Side-chain requirements of a minibinder against a CtsR family regulator

The binder covered a mostly helical surface of a CtsR family transcriptional regulator from Lactobacillales, where arginines, lysines and glutamines lay around a few nonpolar side chains. An 87-residue minibinder, it met this surface with its third and fourth helices. All structures and outcomes were computed predictions, and none was measured.

Target sequence: MANLSDDIERYIKAYLQGMDEVELRRNEIASQFDCVPSQINYVINTRFTIPKGYVVESKRGGSGYIRISKLQIQDEGDLLDLLKAQILREMTPNQTRQYLVDLQRHGLLTKRETQLLLLVLTSPAISEDHDGNLWRSEMLREIIDQLRVLWD

Starting binder sequence: GIEELIERVENYDGDDEEAKEILAFAKEILEAYLEDPNVDPEEFPTAYIKDLQNQLMMVAIDTDDDELIELIYEVSNVLEEILQSRQ

Each round edited the best binder so far, called the reference, and only improvements were carried forward.

1. I61Q replaced a helix 3 isoleucine that lay against target Gln104, Lys111, Thr114 and Gln115, its backbone hydrogen-bonded to Gln104. Taken alone, the variant was predicted to bind far less tightly than the reference. It could not be placed reliably, perhaps because a polar amide suited the close packing among these side chains poorly.

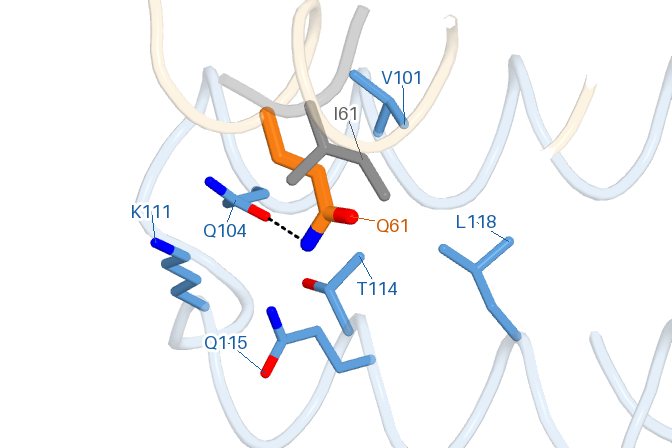
I61Q is shown near target Gln104, Lys111 and Gln115, with the old side chain gray, the new one orange and target residues blue. The close-ups each come from a single predicted structure, whose polar contacts are dashed; only those that persist from model to model count as bonds in the text.

2. E74R+E80D altered helix 4, where Glu74 hydrogen-bonded to target Tyr42 and Glu80 rested on target Asn94. Predicted affinity turned out essentially unchanged. Arg74 had no lasting partner, Asp80 still reached Asn94, and binder Met57 gained contact with target Gln98. The bond to Tyr42 seemed dispensable in this combination.

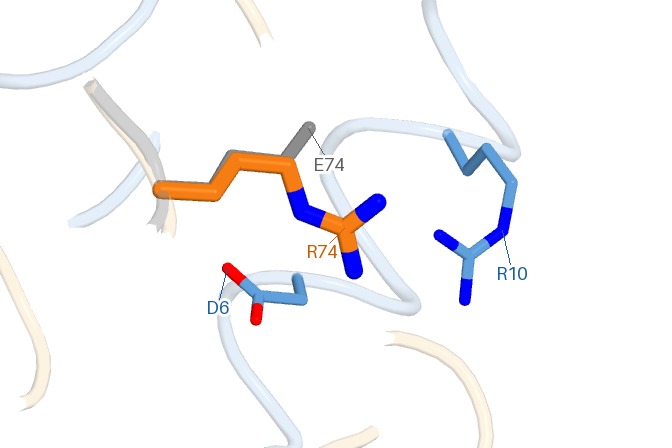
E74R is shown with target Asp6 and Arg10, the old binder overlaid on the new pose.

3. E74L exchanged the same glutamate, the partner of target Tyr42, for leucine. Against the target, this form was modelled to perform worse than the reference. Leu74 made no stable contact, and binder Glu70 lost its salt bridge to target Arg105. Since arginine had been tolerated, the position may have preferred a polar residue.

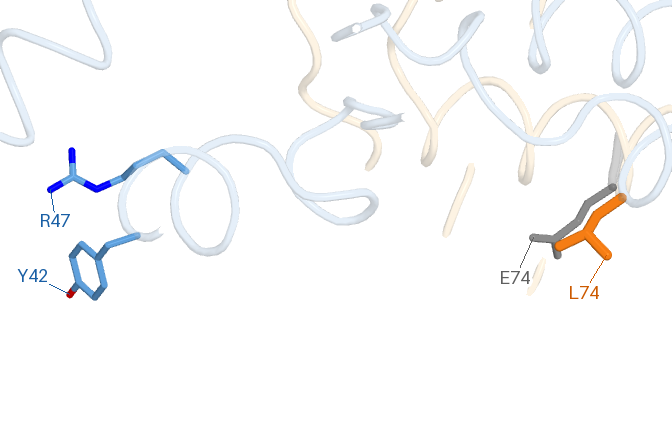
E74L is shown with target Tyr42 and Arg47.

4. M57E+Y73F changed Met57 in helix 3, which leaned on target Arg97, and Tyr73 in helix 4. The tyrosine lay across target Gln98, Val101 and Asp102, hydrogen-bonding to Asp102 and the Gln98 backbone. The variant was expected to bind far worse. No dependable pose emerged, and either the missing hydroxyl or the new charge could have been responsible.

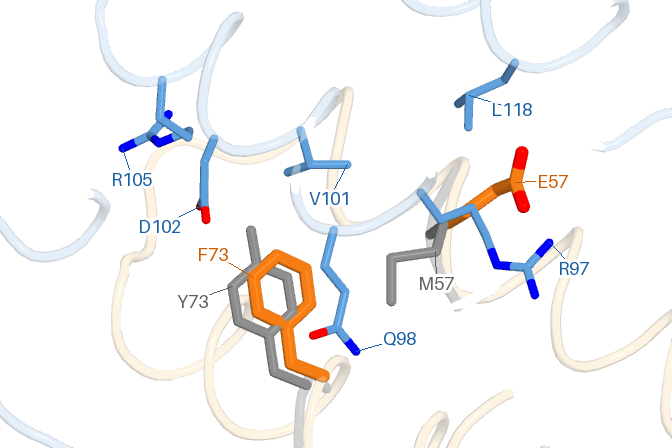
M57E+Y73F is shown with target Arg97, Gln98, Val101 and Asp102.

5. D66N+Y73W neutralized a helix 4 aspartate paired with target Arg105 and enlarged the ring over target Gln98, Val101 and Asp102. The variant was predicted to bind far less tightly than the reference. Its placement was uncertain. Tryptophan may have been unable to reproduce the tyrosine's hydrogen bonds, although neither edit was isolated.

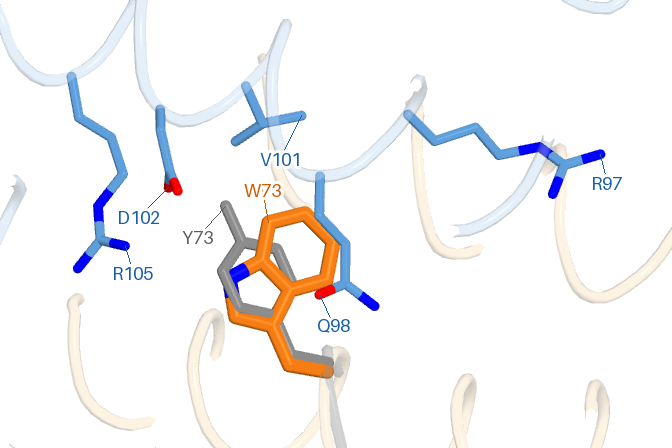
Y73W is overlaid on the earlier pose beside target Gln98, Val101 and Asp102.

6. M57R+E74I replaced the binder's contacts with target Arg97 and Tyr42, respectively. Computed affinity turned out far lower, and no reliable complex formed. Repulsion between binder Arg57 and target Arg97 was one plausible cause, and another nonpolar residue at position 74 was a second.

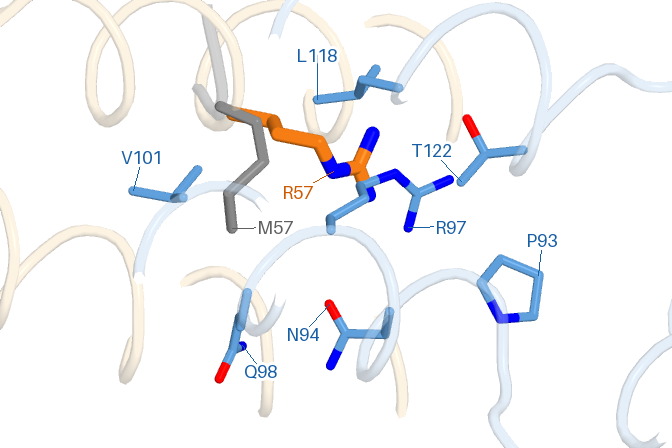
M57R is overlaid on the earlier pose near target Arg97, Gln98 and Leu118.

7. D66W put a bulky ring in place of the aspartate that bridged to target Arg105. This form was modelled to perform worse than the reference. The binder shifted, setting Trp66 against target Ser58 and Arg105, while binder Ile61 reached target Leu118 and binder Asp64 hydrogen-bonded to target Asn45. These additions apparently did not repay the lost charge pair.

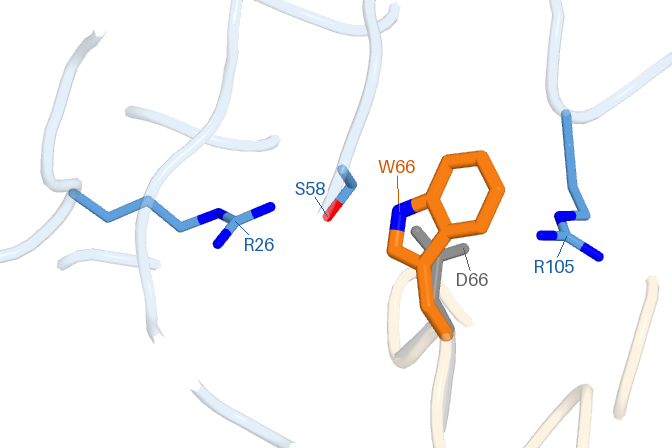
D66W is shown with target Ser58 and Arg105, the old binder overlaid on the new pose.

8. E74P substituted proline for the glutamate bonded to target Tyr42. The variant was expected to bind worse. Pro74 found no consistent partner and, lacking a backbone amide hydrogen, may also have disturbed helix 4 next to binder Tyr73.

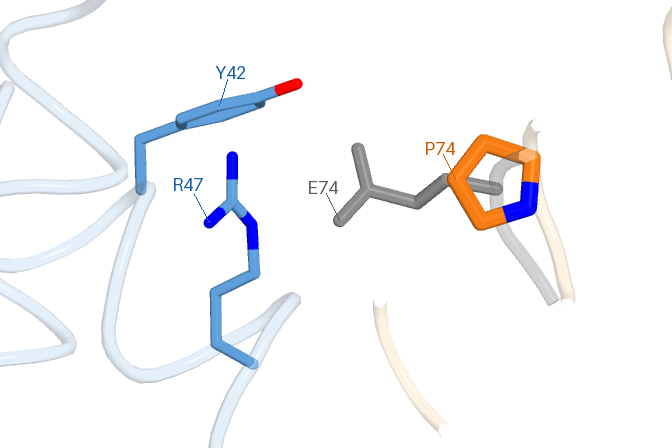
E74P is shown with target Tyr42 and Arg47.

9. D66N+E70L removed both acids paired with target Arg105, of which Glu70 also touched target Lys52. The variant was predicted to bind less tightly than the reference. Asn66 hydrogen-bonded to Arg105 and the backbone of target Thr46, whereas Leu70 only grazed target Asn45 and Arg105. Neutral groups seemed poor substitutes for acids at this basic patch.

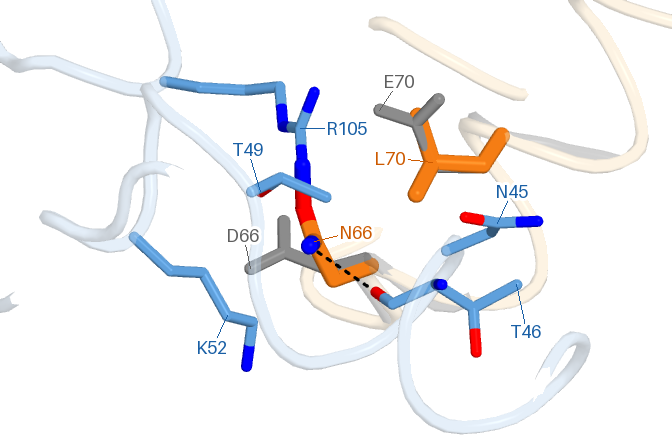
D66N+E70L is shown with target Thr46, Lys52 and Arg105, the old binder overlaid on the new pose.

10. E70D shortened the acid that touched target Lys52 and bridged to target Arg105. Predicted affinity turned out higher, and the variant became the reference. Asp70 formed salt bridges with both residues, suggesting that the shorter side chain held its carboxylate in a better position between the positive charges.

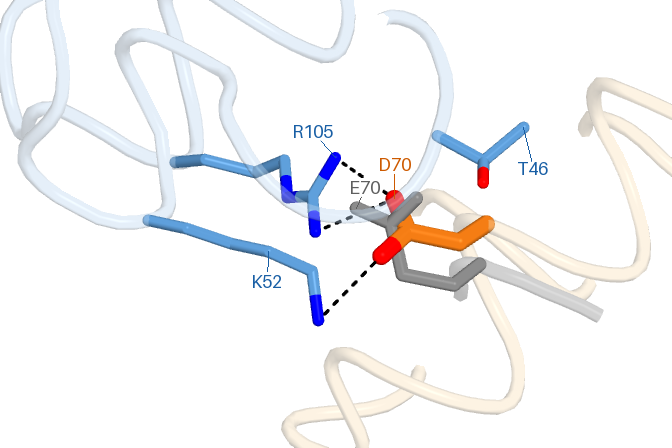
E70D is shown with target Thr46, Lys52 and Arg105.

11. R8K+I61V changed Arg8 in helix 1, which brushed target Tyr42, and Ile61, which sat against target Lys111, Thr114 and Gln115. This form was modelled to perform on a par with the reference and was not kept. Val61 retained the backbone bond to target Gln104 and the packing on Lys111 and Gln115, while Lys8 approached the like charge of target Arg47. The edits may have been neutral or may have offset each other.

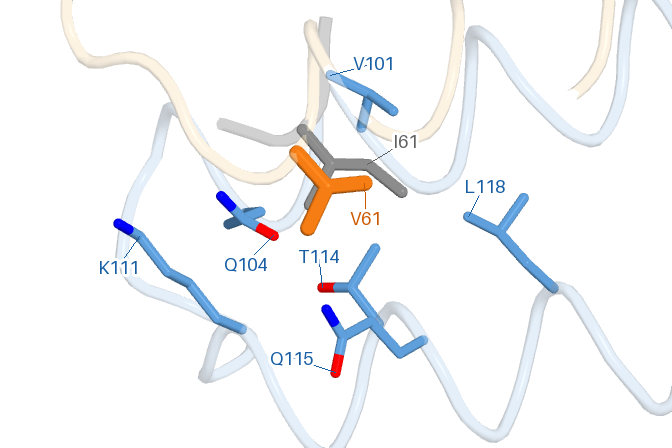
I61V is shown with target Gln104, Lys111, Thr114 and Gln115.

12. Y73I removed the phenol ring that engaged target Gln98, Val101 and Asp102. The variant was expected to bind far worse. Ile73 touched only Gln98, and both hydrogen bonds were gone, which suggested that the site needed the tyrosine's reach and polar tip.

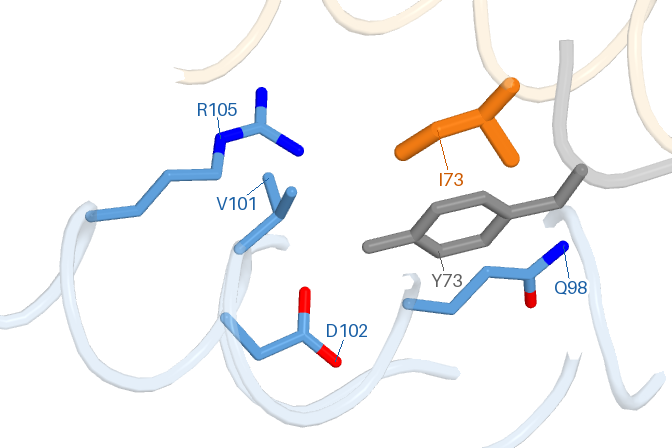
Y73I is shown with target Gln98, Val101 and Asp102.

13. K50L replaced a helix 3 lysine that formed a salt bridge with Glu128 in a target loop. Taken alone, the variant was predicted to bind less tightly than the reference. Leu50 held no persistent contact, so the missing charge pair probably explained the decline.

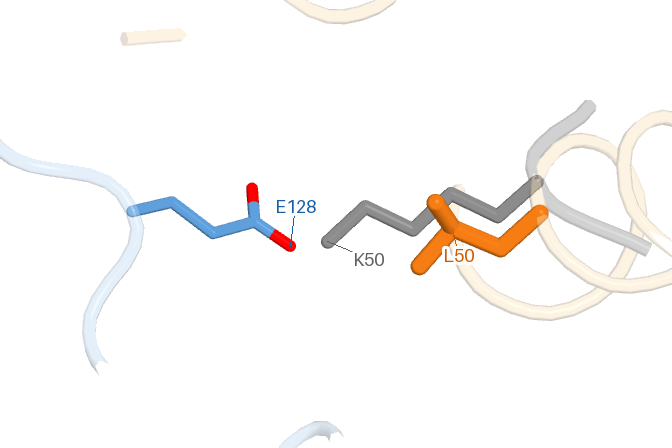
K50L is shown with target Glu128.

14. F25K+I61V changed Phe25 in helix 2, which had no regular target contact, and trimmed the isoleucine beside target Lys111, Thr114 and Gln115. Computed affinity turned out higher, and both edits joined E70D in the reference. Lys25 did not engage the target either, and Val61 made the same contacts as in round 11. The contacts did not explain the gain, and neither edit could be credited alone.

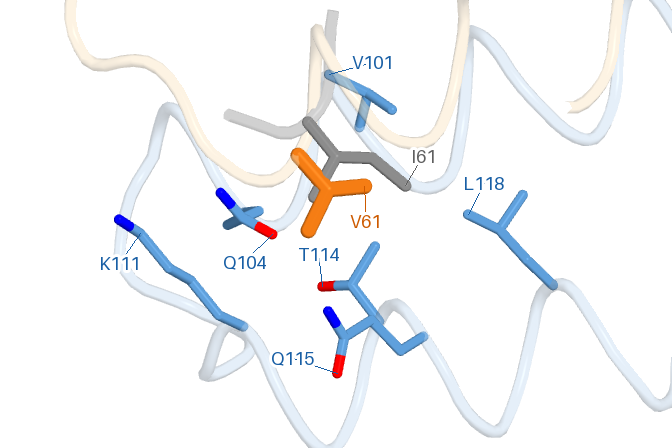
I61V is shown among target Val101, Gln104, Lys111 and Gln115.

15. I69R replaced a helix 4 isoleucine that rested against target Arg105. This form was modelled to perform far worse than the reference. No trustworthy pose was found, plausibly because a positive charge now faced Arg105 where nonpolar packing had been.

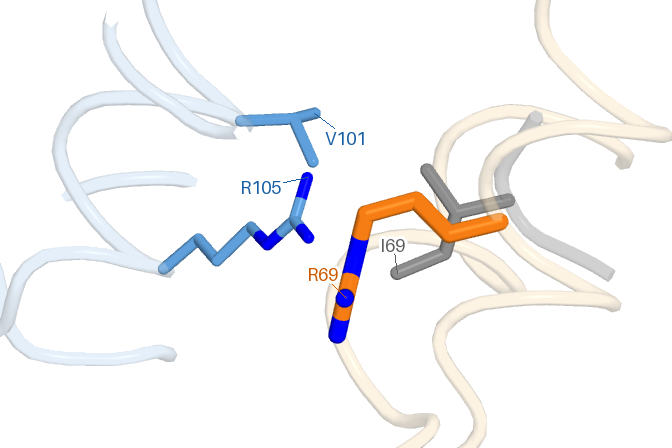
I69R is shown with target Val101 and Arg105.

16. A60E+Y73E put acids in place of Ala60 in helix 3, which touched target Val101, and Tyr73, which spanned target Gln98, Val101 and Asp102. The variant was expected to bind far worse. Its binding mode was unresolved. Burying a charge against Val101, repelling Asp102 and losing the ring could each have contributed.

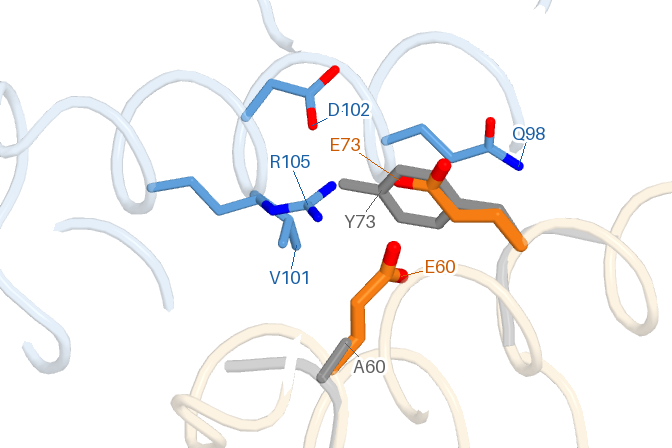
A60E+Y73E is overlaid on the earlier pose beside target Gln98, Val101 and Asp102.

17. G1P changed the binder's first residue, a loop glycine with no settled target partner. The variant was predicted to bind about as tightly as the reference and was not kept. Pro1 met target Tyr42 and binder Met57 reached target Leu118, but these contacts apparently added little.

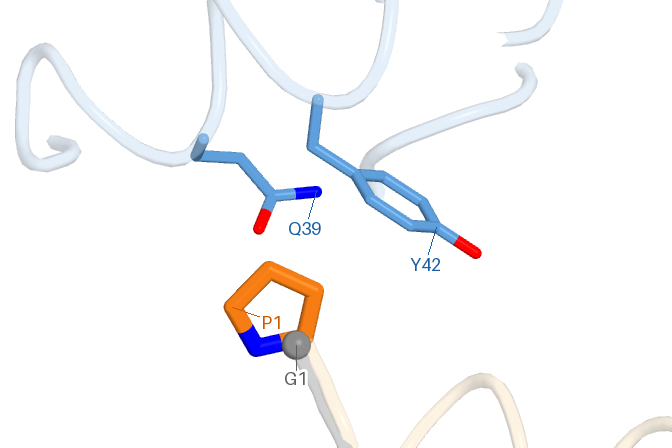
G1P is shown with target Gln39 and Tyr42, the old binder overlaid on the new pose.

18. Y73L substituted leucine for the tyrosine lying over target Gln98, Val101 and Asp102. Predicted affinity turned out far lower. Leu73 kept only the packing on Gln98, and a new salt bridge from binder Asp64 to target Lys111 did not compensate. As with isoleucine, hydrophobicity alone seemed insufficient.

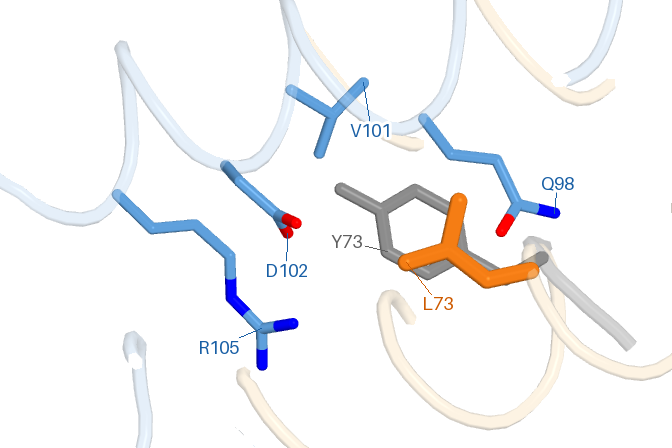
Y73L is shown with target Gln98, Val101 and Asp102.

19. M57F placed an aromatic ring where methionine had leaned on target Arg97. The variant was expected to bind better and became the reference. Phe57 contacted target Arg97, Gln98 and Val101, probably because its broad, uncharged face covered the valine and the hydrocarbon portions of the other side chains.

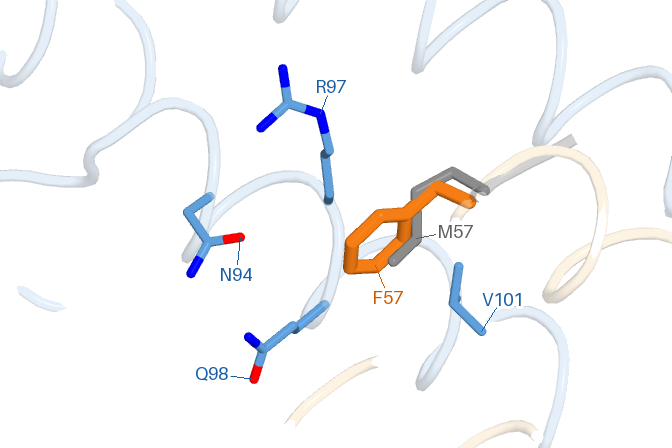
M57F is shown with target Arg97, Gln98 and Val101.

The best design overall carried F25K+M57F+I61V+E70D and was predicted to bind far better than the starting binder, with a confidently modelled interface.

Final binder sequence: GIEELIERVENYDGDDEEAKEILAKAKEILEAYLEDPNVDPEEFPTAYIKDLQNQLFMVAVDTDDDELIDLIYEVSNVLEEILQSRQ

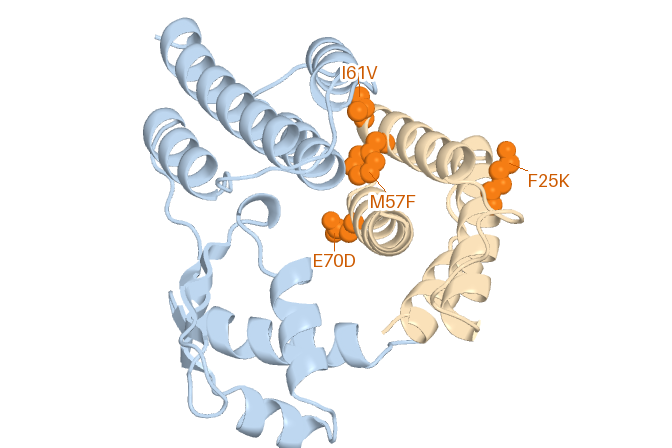
The final complex is shown with the target pale blue, the binder pale orange and the side chains that differ from the start as orange spheres.

On binder helix 4, the predictions favored tyrosine at position 73, with its ring over target Val101 and hydrogen bonds to target Gln98 and Asp102. Around target Arg105 they favored aspartates at 66 and 70, the latter also pairing with target Lys52, and a nonpolar isoleucine at 69. On helix 3 they favored lysine at 50 opposite target Glu128, phenylalanine at 57, and a branched nonpolar residue, valine or isoleucine, at 61. They disfavored replacing Tyr73, removing the salt-bridging charges, or placing glutamine at 61, arginine at 69 or a nonpolar residue at 74. Charges at 57 and 60 also appeared unfavorable, although these were only tried alongside other edits.